# Mutating a helical minibinder against a bacterial DNA alkylation repair protein

The starting design was an 81-residue minibinder with three helices, modelled with its second and third helices lying against a bacterial DNA alkylation repair protein. Binding was never measured; all structures and outcomes here are computed predictions.

Target sequence: MPTTKNTRPTTSSTASREDTEARVREALAEFERLASPTVRDGLARYGIPAEHALGVAMRDIQGLARRLGRDHALATALWKTGVYEARLLCAYVGEVDRVTPAEMNRWARDFDSWAVCDTLCFALWDRGPHAWAMTDTWAGHRDEFVKRAAFALLASLAVHDKACEDAPFLGALALIEREATDGRNFVKKGVNWALRAIGVRRSPPLRKAARALATRLAASGDATARWVGKDALRAFAKADAKPPKPEPKAARKKAAAKTPKRSRG

Starting binder sequence: MSSSSLSSSTISYLRSLVRAFANDEYDDDDDDDVVNGVDVKLARLIYYSLKQLFQDDDDDDNSFSDEEIIEIAVEYYAFHV

Backbone model:
Amino acid sequence: MPTTKNTRPTTSSTASREDTEARVREALAEFERLASPTVRDGLARYGIPAEHALGVAMRDIQGLARRLGRDHALATALWKTGVYEARLLCAYVGEVDRVTPAEMNRWARDFDSWAVCDTLCFALWDRGPHAWAMTDTWAGHRDEFVKRAAFALLASLAVHDKACEDAPFLGALALIEREATDGRNFVKKGVNWALRAIGVRRSPPLRKAARALATRLAASGDATARWVGKDALRAFAKADAKPPKPEPKAARKKAAAKTPKRSRG
Amino acid sequence: MSSSSLSSSTISYLRSLVRAFANDEYDDDDDDDVVNGVDVKLARLIYYSLKQLFQDDDDDDNSFSDEEIIEIAVEYYAFHV
């Protein structure tokens, strides 16, 4: 029958909630101790609203994360505070296996800066099981930073998901082409970032596809698409002038183990 | 300005590292932790994020050169990290 008749069925969730609230208070108290008005007041120069910021350096945020450890209930509670540094801290104390699409949507809708958006994408979400699905969900979103997050995730996946096959990135290039006309500052720069990441970091077929897309965008009648394409072509020209990167050590060992030895050669 | 305690040798390495990002010369795995006192993954994130914030087309007076963006990223890391 219902366990709700007893307001205290002696569950770990109640003790964990009190512990979580205490750890939030500890984190906020530490942030207040570390806060610097100079750091806070400098945020606007970098396009970061300072209204809810304390002025804590990222090194100190990461140091606190290491002391607190990974705890997703703590991350959820920190997010609810609305404090800029607490939301950055969520990326380092969140547990990737506990992230859900519903939570990603709720947090993304709260984004008010590129710094929180990109930190969540690069430090937590790109390792999780929902990154590709949320890229699709967010790529057409009306909210500027939710839409930016789609392309920040794409850029991160292009860099970090070494095992990913080409097909998802062909789909990503289609999203980039579709959304390249969005003139909002943080969207167009996210779209450009994803295009550049695919065209520099992925397979030769994907690099070719990205260059073809950038060429089409550079010829577009839309000013935003032209900028996205022209900037990407400059990046690709710079990358093409360099020697190819050697294979990573892990890939070389794996390839050697698979390939029969040739006696000459 | 900055309250960072990074040594001049750490800042020098950070600058060379960020310049390598700008030239796409540093393409190692994200499993690097800290090299010469610099968190490489975080420095990369900062550079690409700030590059996107400050890059613009040629008709914007707020456009920054590649070298200016490199110095902004170094300053940001030293100040905020």
């Amino acid at each position: 029958m219902p366990t709700t008749k007893n307001t205290r069925p002696t569950t770990s969730s109640t003790a964990s909630r009190e512990d979580t609230e205490a750890r939030v208070r500890e984190a906020l108290a530490e942030f207040e101790r570390l806060a610097s008005p100079t750091v806070r007041d400098g945020l606007a120069r970098y396009g970061i609203p300072a209204e809810h910021a304390l002025g804590v350096a990222m090194r100190d945020i990461q140091g606190l994360a290491r002391r607190l450890g990974r705890d997703h209930a703590l991350a959820t509670a920190l997010w609810k505070t609305g404090v800029y540094e607490a939301r950055l801290l969520c990326a380092y104390v969140g547990e990737v296996d506990r992230v859900t699409p519903a939570e990603m949507n709720r947090w993304a809708r709260d984004f008010d800066s590129w710094a929180v958006c990109d930190t969540l994408c690069f430090a937590l979400w790109d390792r999780g099981p929902h990154a590709w699905a949320m890229t699709d969900t967010w790529a057409g979103h009306r909210d500027e930073f939710v839409k930016r997050a789609a392309f920040a995730l794409l850029a991160s996946l292009a860099v970090h998901d070494k095992a990913c096959e080409d097909a998802p990135f062909l789909g990503a290039l289609a999203l980039i082409e579709r959304e390249a006309t969005d003139g909002r500052n943080f969207v167009k720069k996210g779209v450009n970032w994803a295009l550049r990441a695919i065209g520099v970091r992925r397979s030769p077929p994907l690099r070719k596809a990205a260059r073809a897309l950038a060429t089409r965008l550079a010829a577009s009648g839309d000013a935003t698409a032209r900028w996205v394409g022209k900037d990407a072509l400059r990046a690709f020209a710079k990358a093409d002038a360099k020697p190819p990167k050697p294979e990573p050590k892990a890939a070389r060992k794996k390839a050697a183990a698979k390939t029969p030895k040739r006696s000459r050669g | 300005m900055s309250s960072s305690s990074l040594s001049s040798s750490t800042i020098s390495y950070l600058r060379s590292l960020v310049r390598a990002f700008a030239n796409d010369e540093y393409d190692d795995d994200d499993d690097d932790d800290v090299v010469n006192g610099v968190d490489v993954k975080l420095a990369r994130l900062i550079y690409y994020s700030l590059k996107q914030l400050f890059q613009d087309d040629d008709d914007d007076d707020n456009s920054f050169s590649d070298e200016e963006i490199i110095e902004i990223a170094v300053e940001y890391y030293a100040f905020h990290v």

Helix 2 ran along a largely aromatic stretch of the target. The binder's Leu45 met target Asp118 and Phe122, its Tyr48 and Gln52 lay against target Trp193, and its Leu50 and Leu53 touched target Tyr46 and Trp114. Helix 3 also covered target Tyr46, and the end of the binder chain paired with the backbone of target Met58 and Arg59. Helix 1 and the following loop made polar contacts with target Lys238, Lys242 and Lys245.

## S49Y and H80L

The first variant, combining S49Y and H80L, was predicted to impair binding. In helix 2, Ser49 had rested against target Trp114 and hydrogen-bonded to target Asp118. In helix 3, His80 had touched target Val39, Leu43 and Tyr46, with a backbone bond to target Met58.

The model could not place the variant reliably. Tyrosine may have been too large for the serine's site, but either mutation could have been responsible. The starting sequence remained the working design.

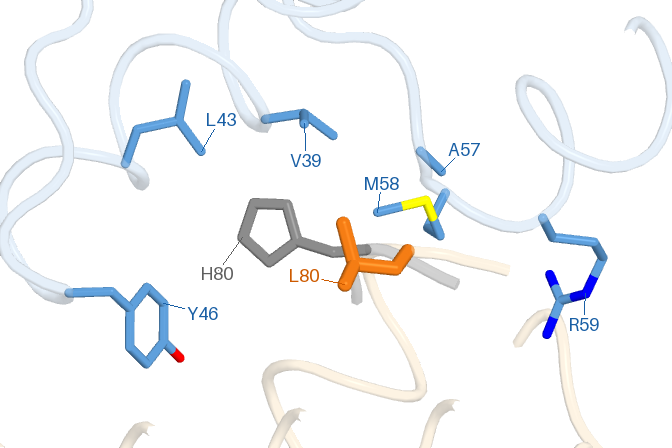
H80L is shown with the variant overlaid on the earlier pose, the old side chain in gray, the new one in orange, and target residues including Val39, Leu43, Tyr46 and Met58 in blue. In every panel, a dashed line is a polar contact in that particular model; the text counts only contacts that most of the models share.

## Y76L

Predicted affinity decreased with Y76L alone. The binder's Tyr76, in helix 3, had leaned on target Tyr46, and with leucine there no dependable pose emerged. A broad, flat ring probably covered this aromatic surface better than a shorter, branched side chain could. Tyr76 was kept.

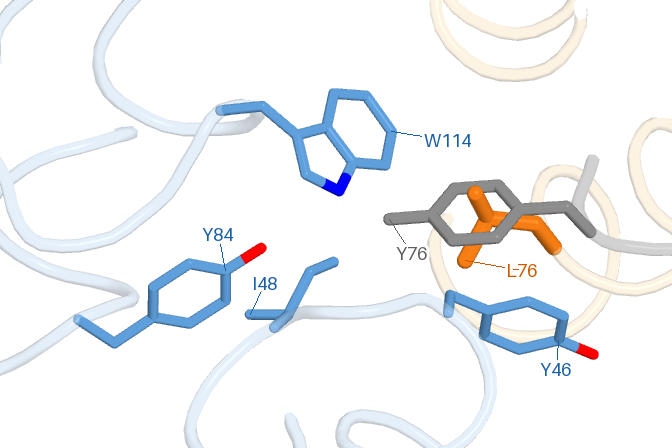
Y76L is shown with target Tyr46, Ile48, Tyr84 and Trp114.

## Q52M and E75V

Together, Q52M and E75V left predicted affinity about the same. In helix 2, Met52 preserved the glutamine's packing against target Lys189 and Trp193, though not its backbone hydrogen bond to that lysine. In helix 3, Val75 gave up the glutamate's salt bridge with target Arg45 and only grazed target Tyr46. A hydrogen bond from the binder's Val81 backbone to target Arg59 also disappeared.

These polar contacts seemed dispensable here, unless the mutations offset each other. Neither was carried forward.

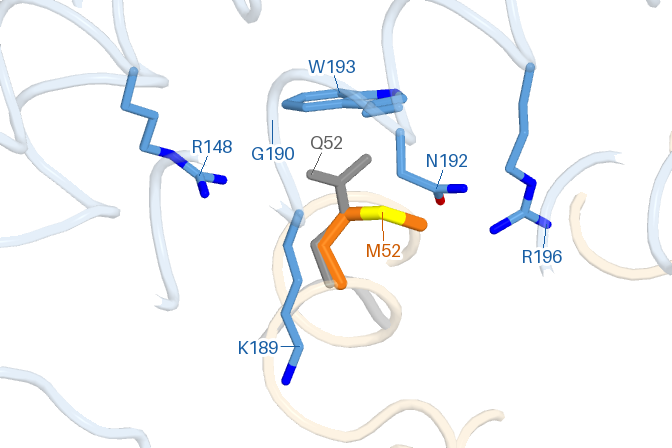
Q52M is shown among target residues including Arg148, Lys189 and Trp193.

## S4W

With S4W, the design was about as likely to bind as before, by the model. Ser4, in the binder's N-terminal loop, had brushed target Arg59. The tryptophan found no lasting partner, while the binder's Ser5 gained a hydrogen bond to that arginine. A large ring presumably offered little without a surface to bury against, and it was not retained.

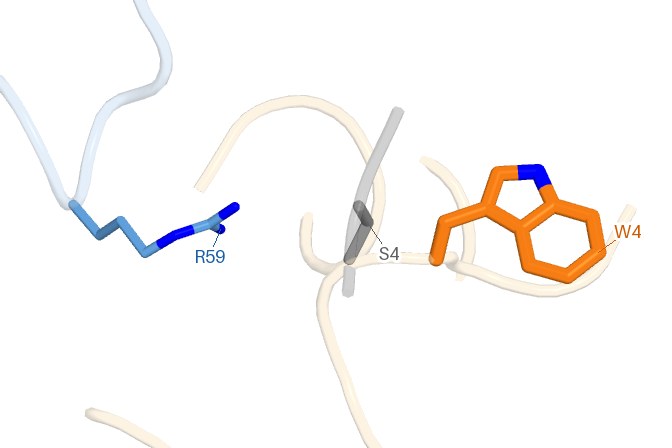
S4W is shown with target Arg59.

## Q52I and D66W

Pairing Q52I with D66W decreased predicted affinity. The binder's Gln52 had lain along target Lys189 and Trp193, and its Asp66, in helix 3, had formed a salt bridge with target Lys238. The variant's placement was uncertain. Isoleucine branches close to the backbone and may have fitted less well than glutamine or methionine, but its effect could not be separated from that of the bulky tryptophan. Both were dropped.

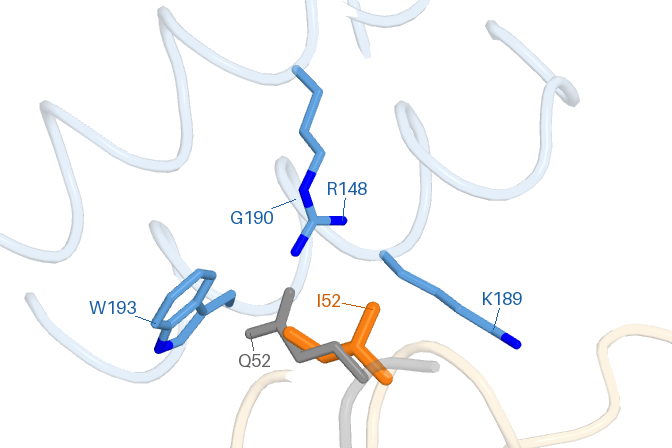
Q52I is shown with target Arg148, Lys189, Gly190 and Trp193.

## F54Y and F79W

The variant carrying F54Y and F79W was less likely to bind, by the model. Phe54, at the end of helix 2, had contacted target Tyr46, and Phe79, in helix 3, had sat on target Thr38 and Val39. Both mutations enlarged an aromatic side chain, so crowding was possible, but there was no trustworthy pose to confirm it. The working design did not change.

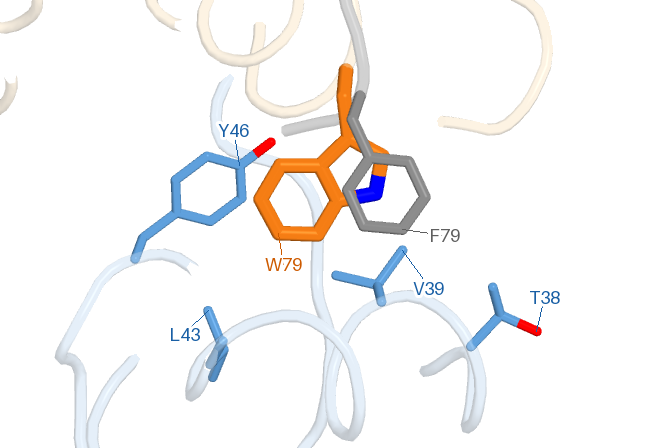
F79W is shown with target Thr38, Val39, Leu43 and Tyr46.

## L53Y and F54Y

Combining L53Y with F54Y greatly increased predicted affinity. The binder's Leu53 had contacted target Tyr46, Gly47, Trp114 and Phe186, with a backbone hydrogen bond to target Lys189. In a shifted pose, Tyr53 still touched target Tyr46, Gly47 and Phe186 and now hydrogen-bonded to the backbone of that glycine. The binder's Tyr54 stayed against target Tyr46 and added a hydrogen bond to the backbone of target Arg45.

Tyrosine plausibly suited this site because its ring can cover nonpolar surface while its hydroxyl reaches exposed backbone. Neither mutation was tested alone, although the result cast suspicion on F79W in the previous variant. This became the working design.

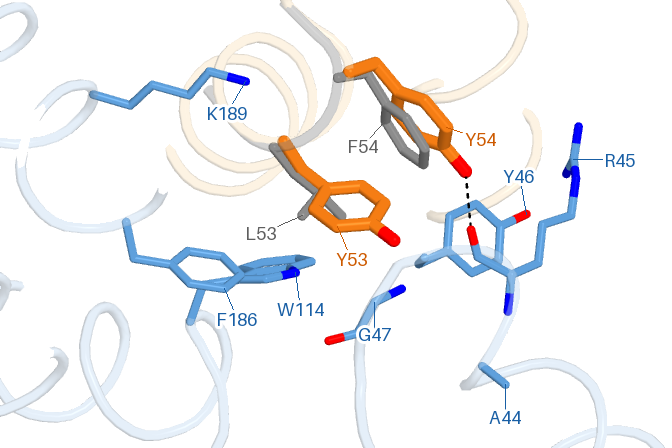
L53Y and F54Y are shown with target residues including Arg45, Tyr46, Gly47 and Phe186.

## S63G

S63G was predicted to improve binding. Position 63 lay in the binder's loop before helix 3, where neither serine nor glycine made a persistent target contact. Elsewhere, the binder's Gln52 gained a hydrogen bond to target Arg148, and its Asp66 lost the salt bridge with target Lys238. Glycine permits backbone angles that serine disfavors and may have let the helices settle differently, though the contacts did not establish this. Gly63 joined the working design.

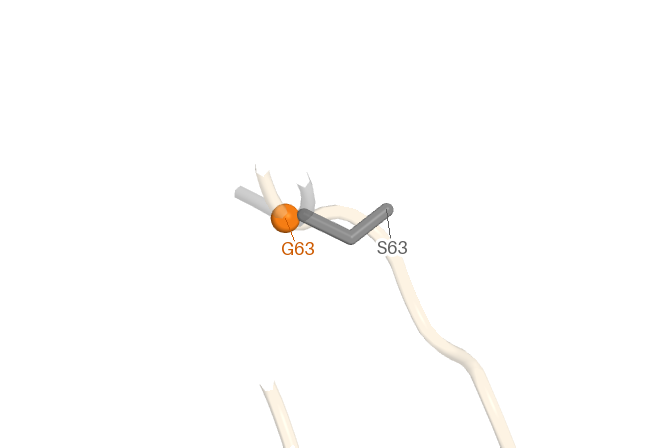
S63G is shown with no target residue near enough to draw.

## Q55V

Q55V made the design less likely to bind, by the model. Gln55, just past helix 2, had rested on target Trp227 and hydrogen-bonded to target Asp231. Valine kept the tryptophan contact and a backbone bond to target Lys189, but had no side-chain donor for the aspartate. That missing bond was the likeliest cost, and the return of the salt bridge from binder Asp66 to target Lys238 evidently did not compensate. Gln55 stayed.

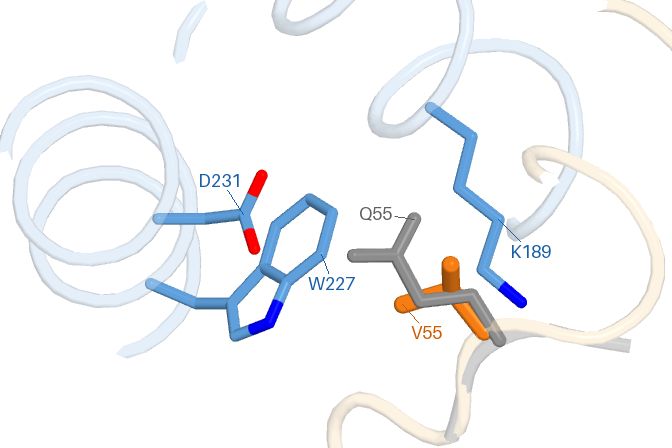
Q55V is shown with target Lys189, Trp227 and Asp231.

## N23E and L50M

Predicted affinity decreased sharply with N23E and L50M. Asn23, in helix 1, had hydrogen-bonded to target Lys238 and, through its backbone, to target Lys242. Leu50, in helix 2, had nestled against target Tyr46 and Trp114.

The model found no convincing arrangement for the variant. Glutamate would ordinarily suit neighboring lysines, so the loss of leucine's compact shape was a reasonable suspect, but neither mutation was isolated. Both were discarded.

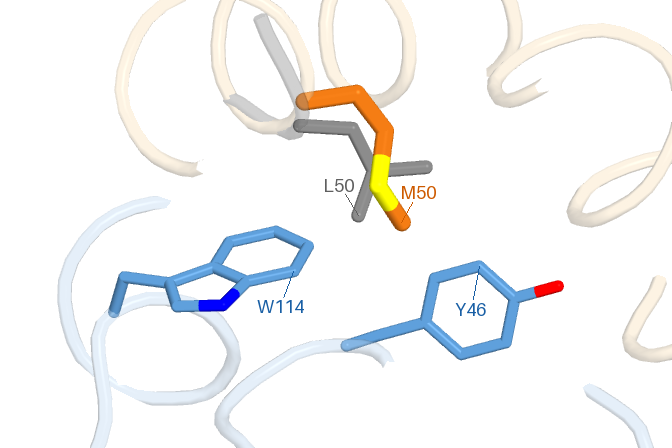
L50M is shown with target Tyr46 and Trp114.

## L45Y

On its own, L45Y was predicted to impair binding severely. Like the leucine in helix 2, Tyr45 lay against target Asp118 and Phe122. It also reached target Thr119, hydrogen-bonding to its side chain and backbone and to the backbone of target Ala115.

Farther away, the binder's Ala22 and Asn23 lost backbone bonds to target Lys238 and Lys242, and its Phe79 left target Thr38, although its Asp28 gained a backbone bond to target Lys162. The larger ring may have bought local hydrogen bonds at the expense of the overall fit. Leu45 was retained.

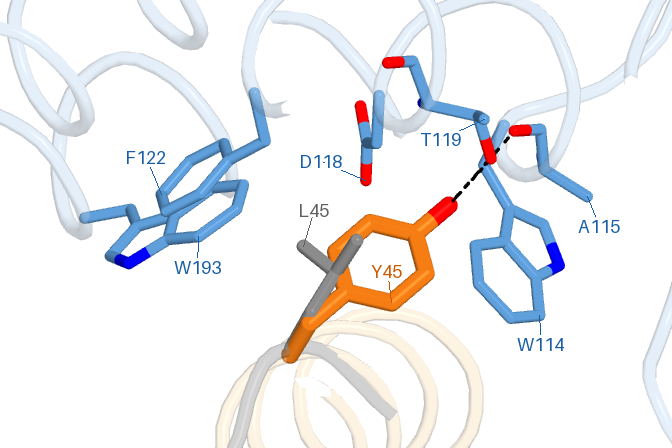
L45Y is shown with target residues including Ala115, Asp118, Thr119 and Phe122.

## L45I and Y53G

A large decrease in predicted affinity followed L45I and Y53G. In the working design, Leu45 touched target Asp118 and Phe122, while Tyr53 contacted target Tyr46, Trp114 and Phe186 and bonded to the backbone of target Gly47. The variant could not be positioned with confidence. Glycine removed the entire ring and tends to destabilize helices, which could explain the result, though the isoleucine may have contributed. Neither was adopted.

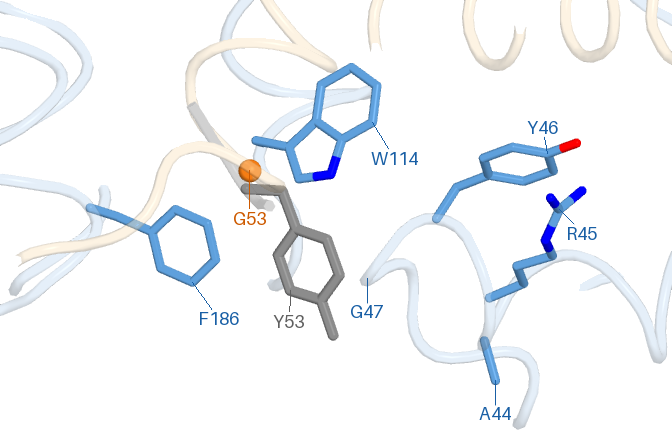
Y53G is shown with target residues including Tyr46, Gly47, Trp114 and Phe186.

## Y77R

By the model, the Y77R variant was far less likely to bind. Tyr77, in helix 3, had only skimmed target Arg59, so its contacts did little to explain why the pose became unreliable. The ring may have supported the binder's own fold, or the new positive charge may have repelled the target arginine. The working design kept its tyrosine.

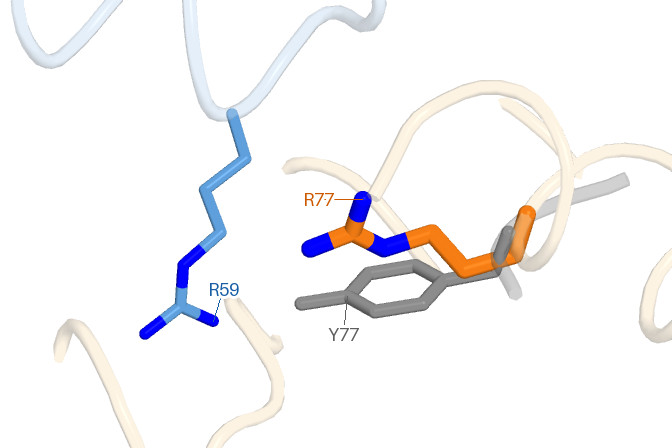
Y77R is shown with target Arg59.

## Y77D and V81W

Y77D with V81W was predicted to impair binding greatly. The binder's terminal Val81 had rested on target Met58 and bonded through its backbone to target Arg59, the residue that binder Tyr77 grazed. Again the model settled on no clear pose. With both charges at position 77 faring badly, loss of the ring seemed a simpler explanation than repulsion, although the bulky Trp81 confounded the comparison. The pair was set aside.

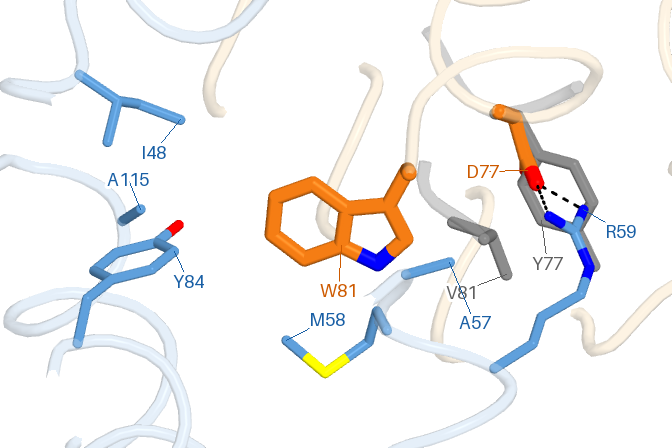
V81W and Y77D are shown with target residues including Ala57, Met58, Arg59 and Tyr84.

## Y48H and F79I

Predicted affinity increased with Y48H and F79I. In helix 2, His48 kept the tyrosine's contact with target Trp193. In helix 3, Ile79 stayed on target Val39 but no longer reached target Thr38. The pose shifted, bringing the binder's Tyr26 onto target Val200 and its Ile46 onto target Trp114.

The smaller side chains may have allowed a closer fit elsewhere, though the benefit could not be assigned to either one. Both entered the working design.

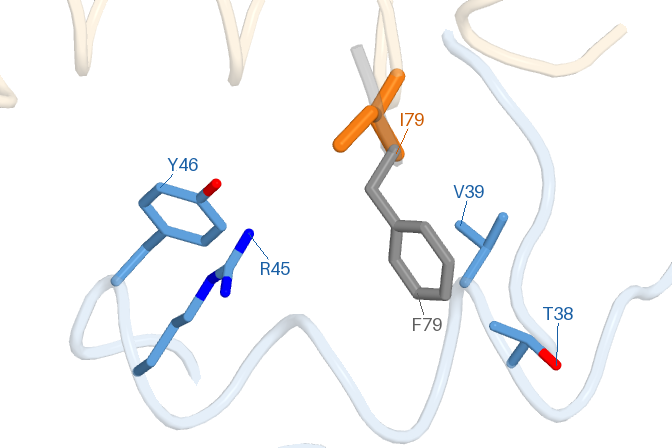
F79I is shown with target Thr38, Val39, Arg45 and Tyr46.

## Q52Y and D57Q

Introducing Q52Y and D57Q decreased predicted affinity steeply. The binder's Tyr52 kept the contacts with target Lys189 and Trp193 and reached target Arg196, but lost the glutamine's hydrogen bond to target Arg148. In the loop after helix 2, Asp57 had lain against target Lys188 and Trp227, forming a salt bridge with the lysine; neutral Gln57 merely brushed target Lys189.

As the pose moved, the binder's Leu45 and Ile46 came away from target Trp193 and Trp114. New hydrogen bonds from binder Asp39 to target Gln62 and from binder Tyr53 to the target Gly47 backbone apparently did not make up the losses. Either mutation could have been responsible, and neither was kept.

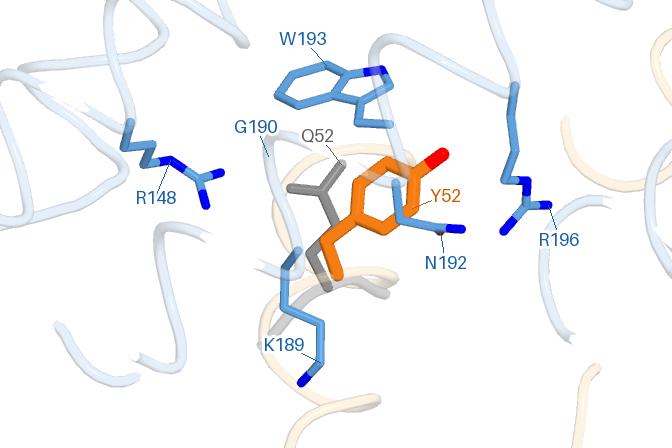
Q52Y is shown with target residues including Arg148, Lys189, Trp193 and Arg196.

## The design with Y48H, L53Y, F54Y, S63G and F79I

The best design overall carried these five mutations. By the model it was far more likely to bind than the starting design, and its interface was predicted with confidence.

Final binder sequence: MSSSSLSSSTISYLRSLVRAFANDEYDDDDDDDVVNGVDVKLARLIYHSLKQYYQDDDDDDNGFSDEEIIEIAVEYYAIHV

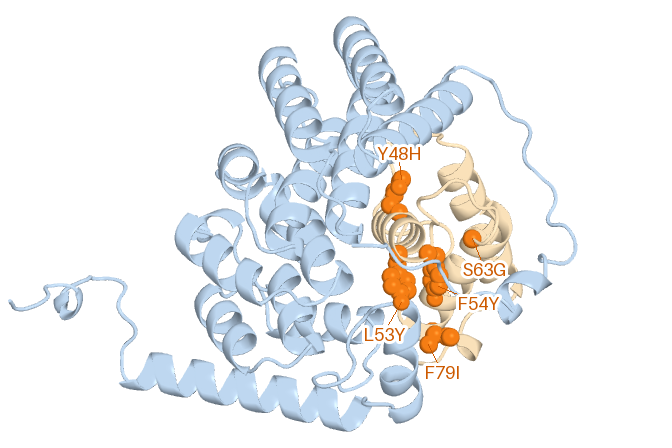
The whole final complex is shown with the target in pale blue, the binder in pale orange, and side chains that differ from the start as orange spheres.

The predictions favored a binder whose helix 2 fitted closely along target Tyr46, Trp114, Phe122, Phe186 and Trp193. On the binder, that meant aliphatic side chains at 45, 46 and 50, a small serine at 49 facing target Asp118, and tyrosines at 53 and 54. Binder Tyr54 retained its hydrogen bond to the target backbone in the final pose, whereas Tyr53 made packing contacts only. Helix 3 was best served by aromatic rings at 76 and 77, and the smaller His48 and Ile79 were favored as a pair.

Around this core, the preferred design matched polar groups to specific partners: binder Gln52 with target Arg148, binder Gln55 with target Asp231, and binder Asp57 with target Lys188. Of these, only Gln55 was tested alone. Glycine was favored at binder position 63, away from the interface.

The predictions argued most directly against tyrosine at binder position 45, valine at 55, leucine at 76 and arginine at 77. Paired mutations also counselled caution with large rings at 49, 52, 66 and 81, tryptophan at 79, methionine at 50 and glycine at 53. Extra hydrogen bonds did not raise predicted affinity on their own, and appeared to help only when the rest of the binder stayed well seated.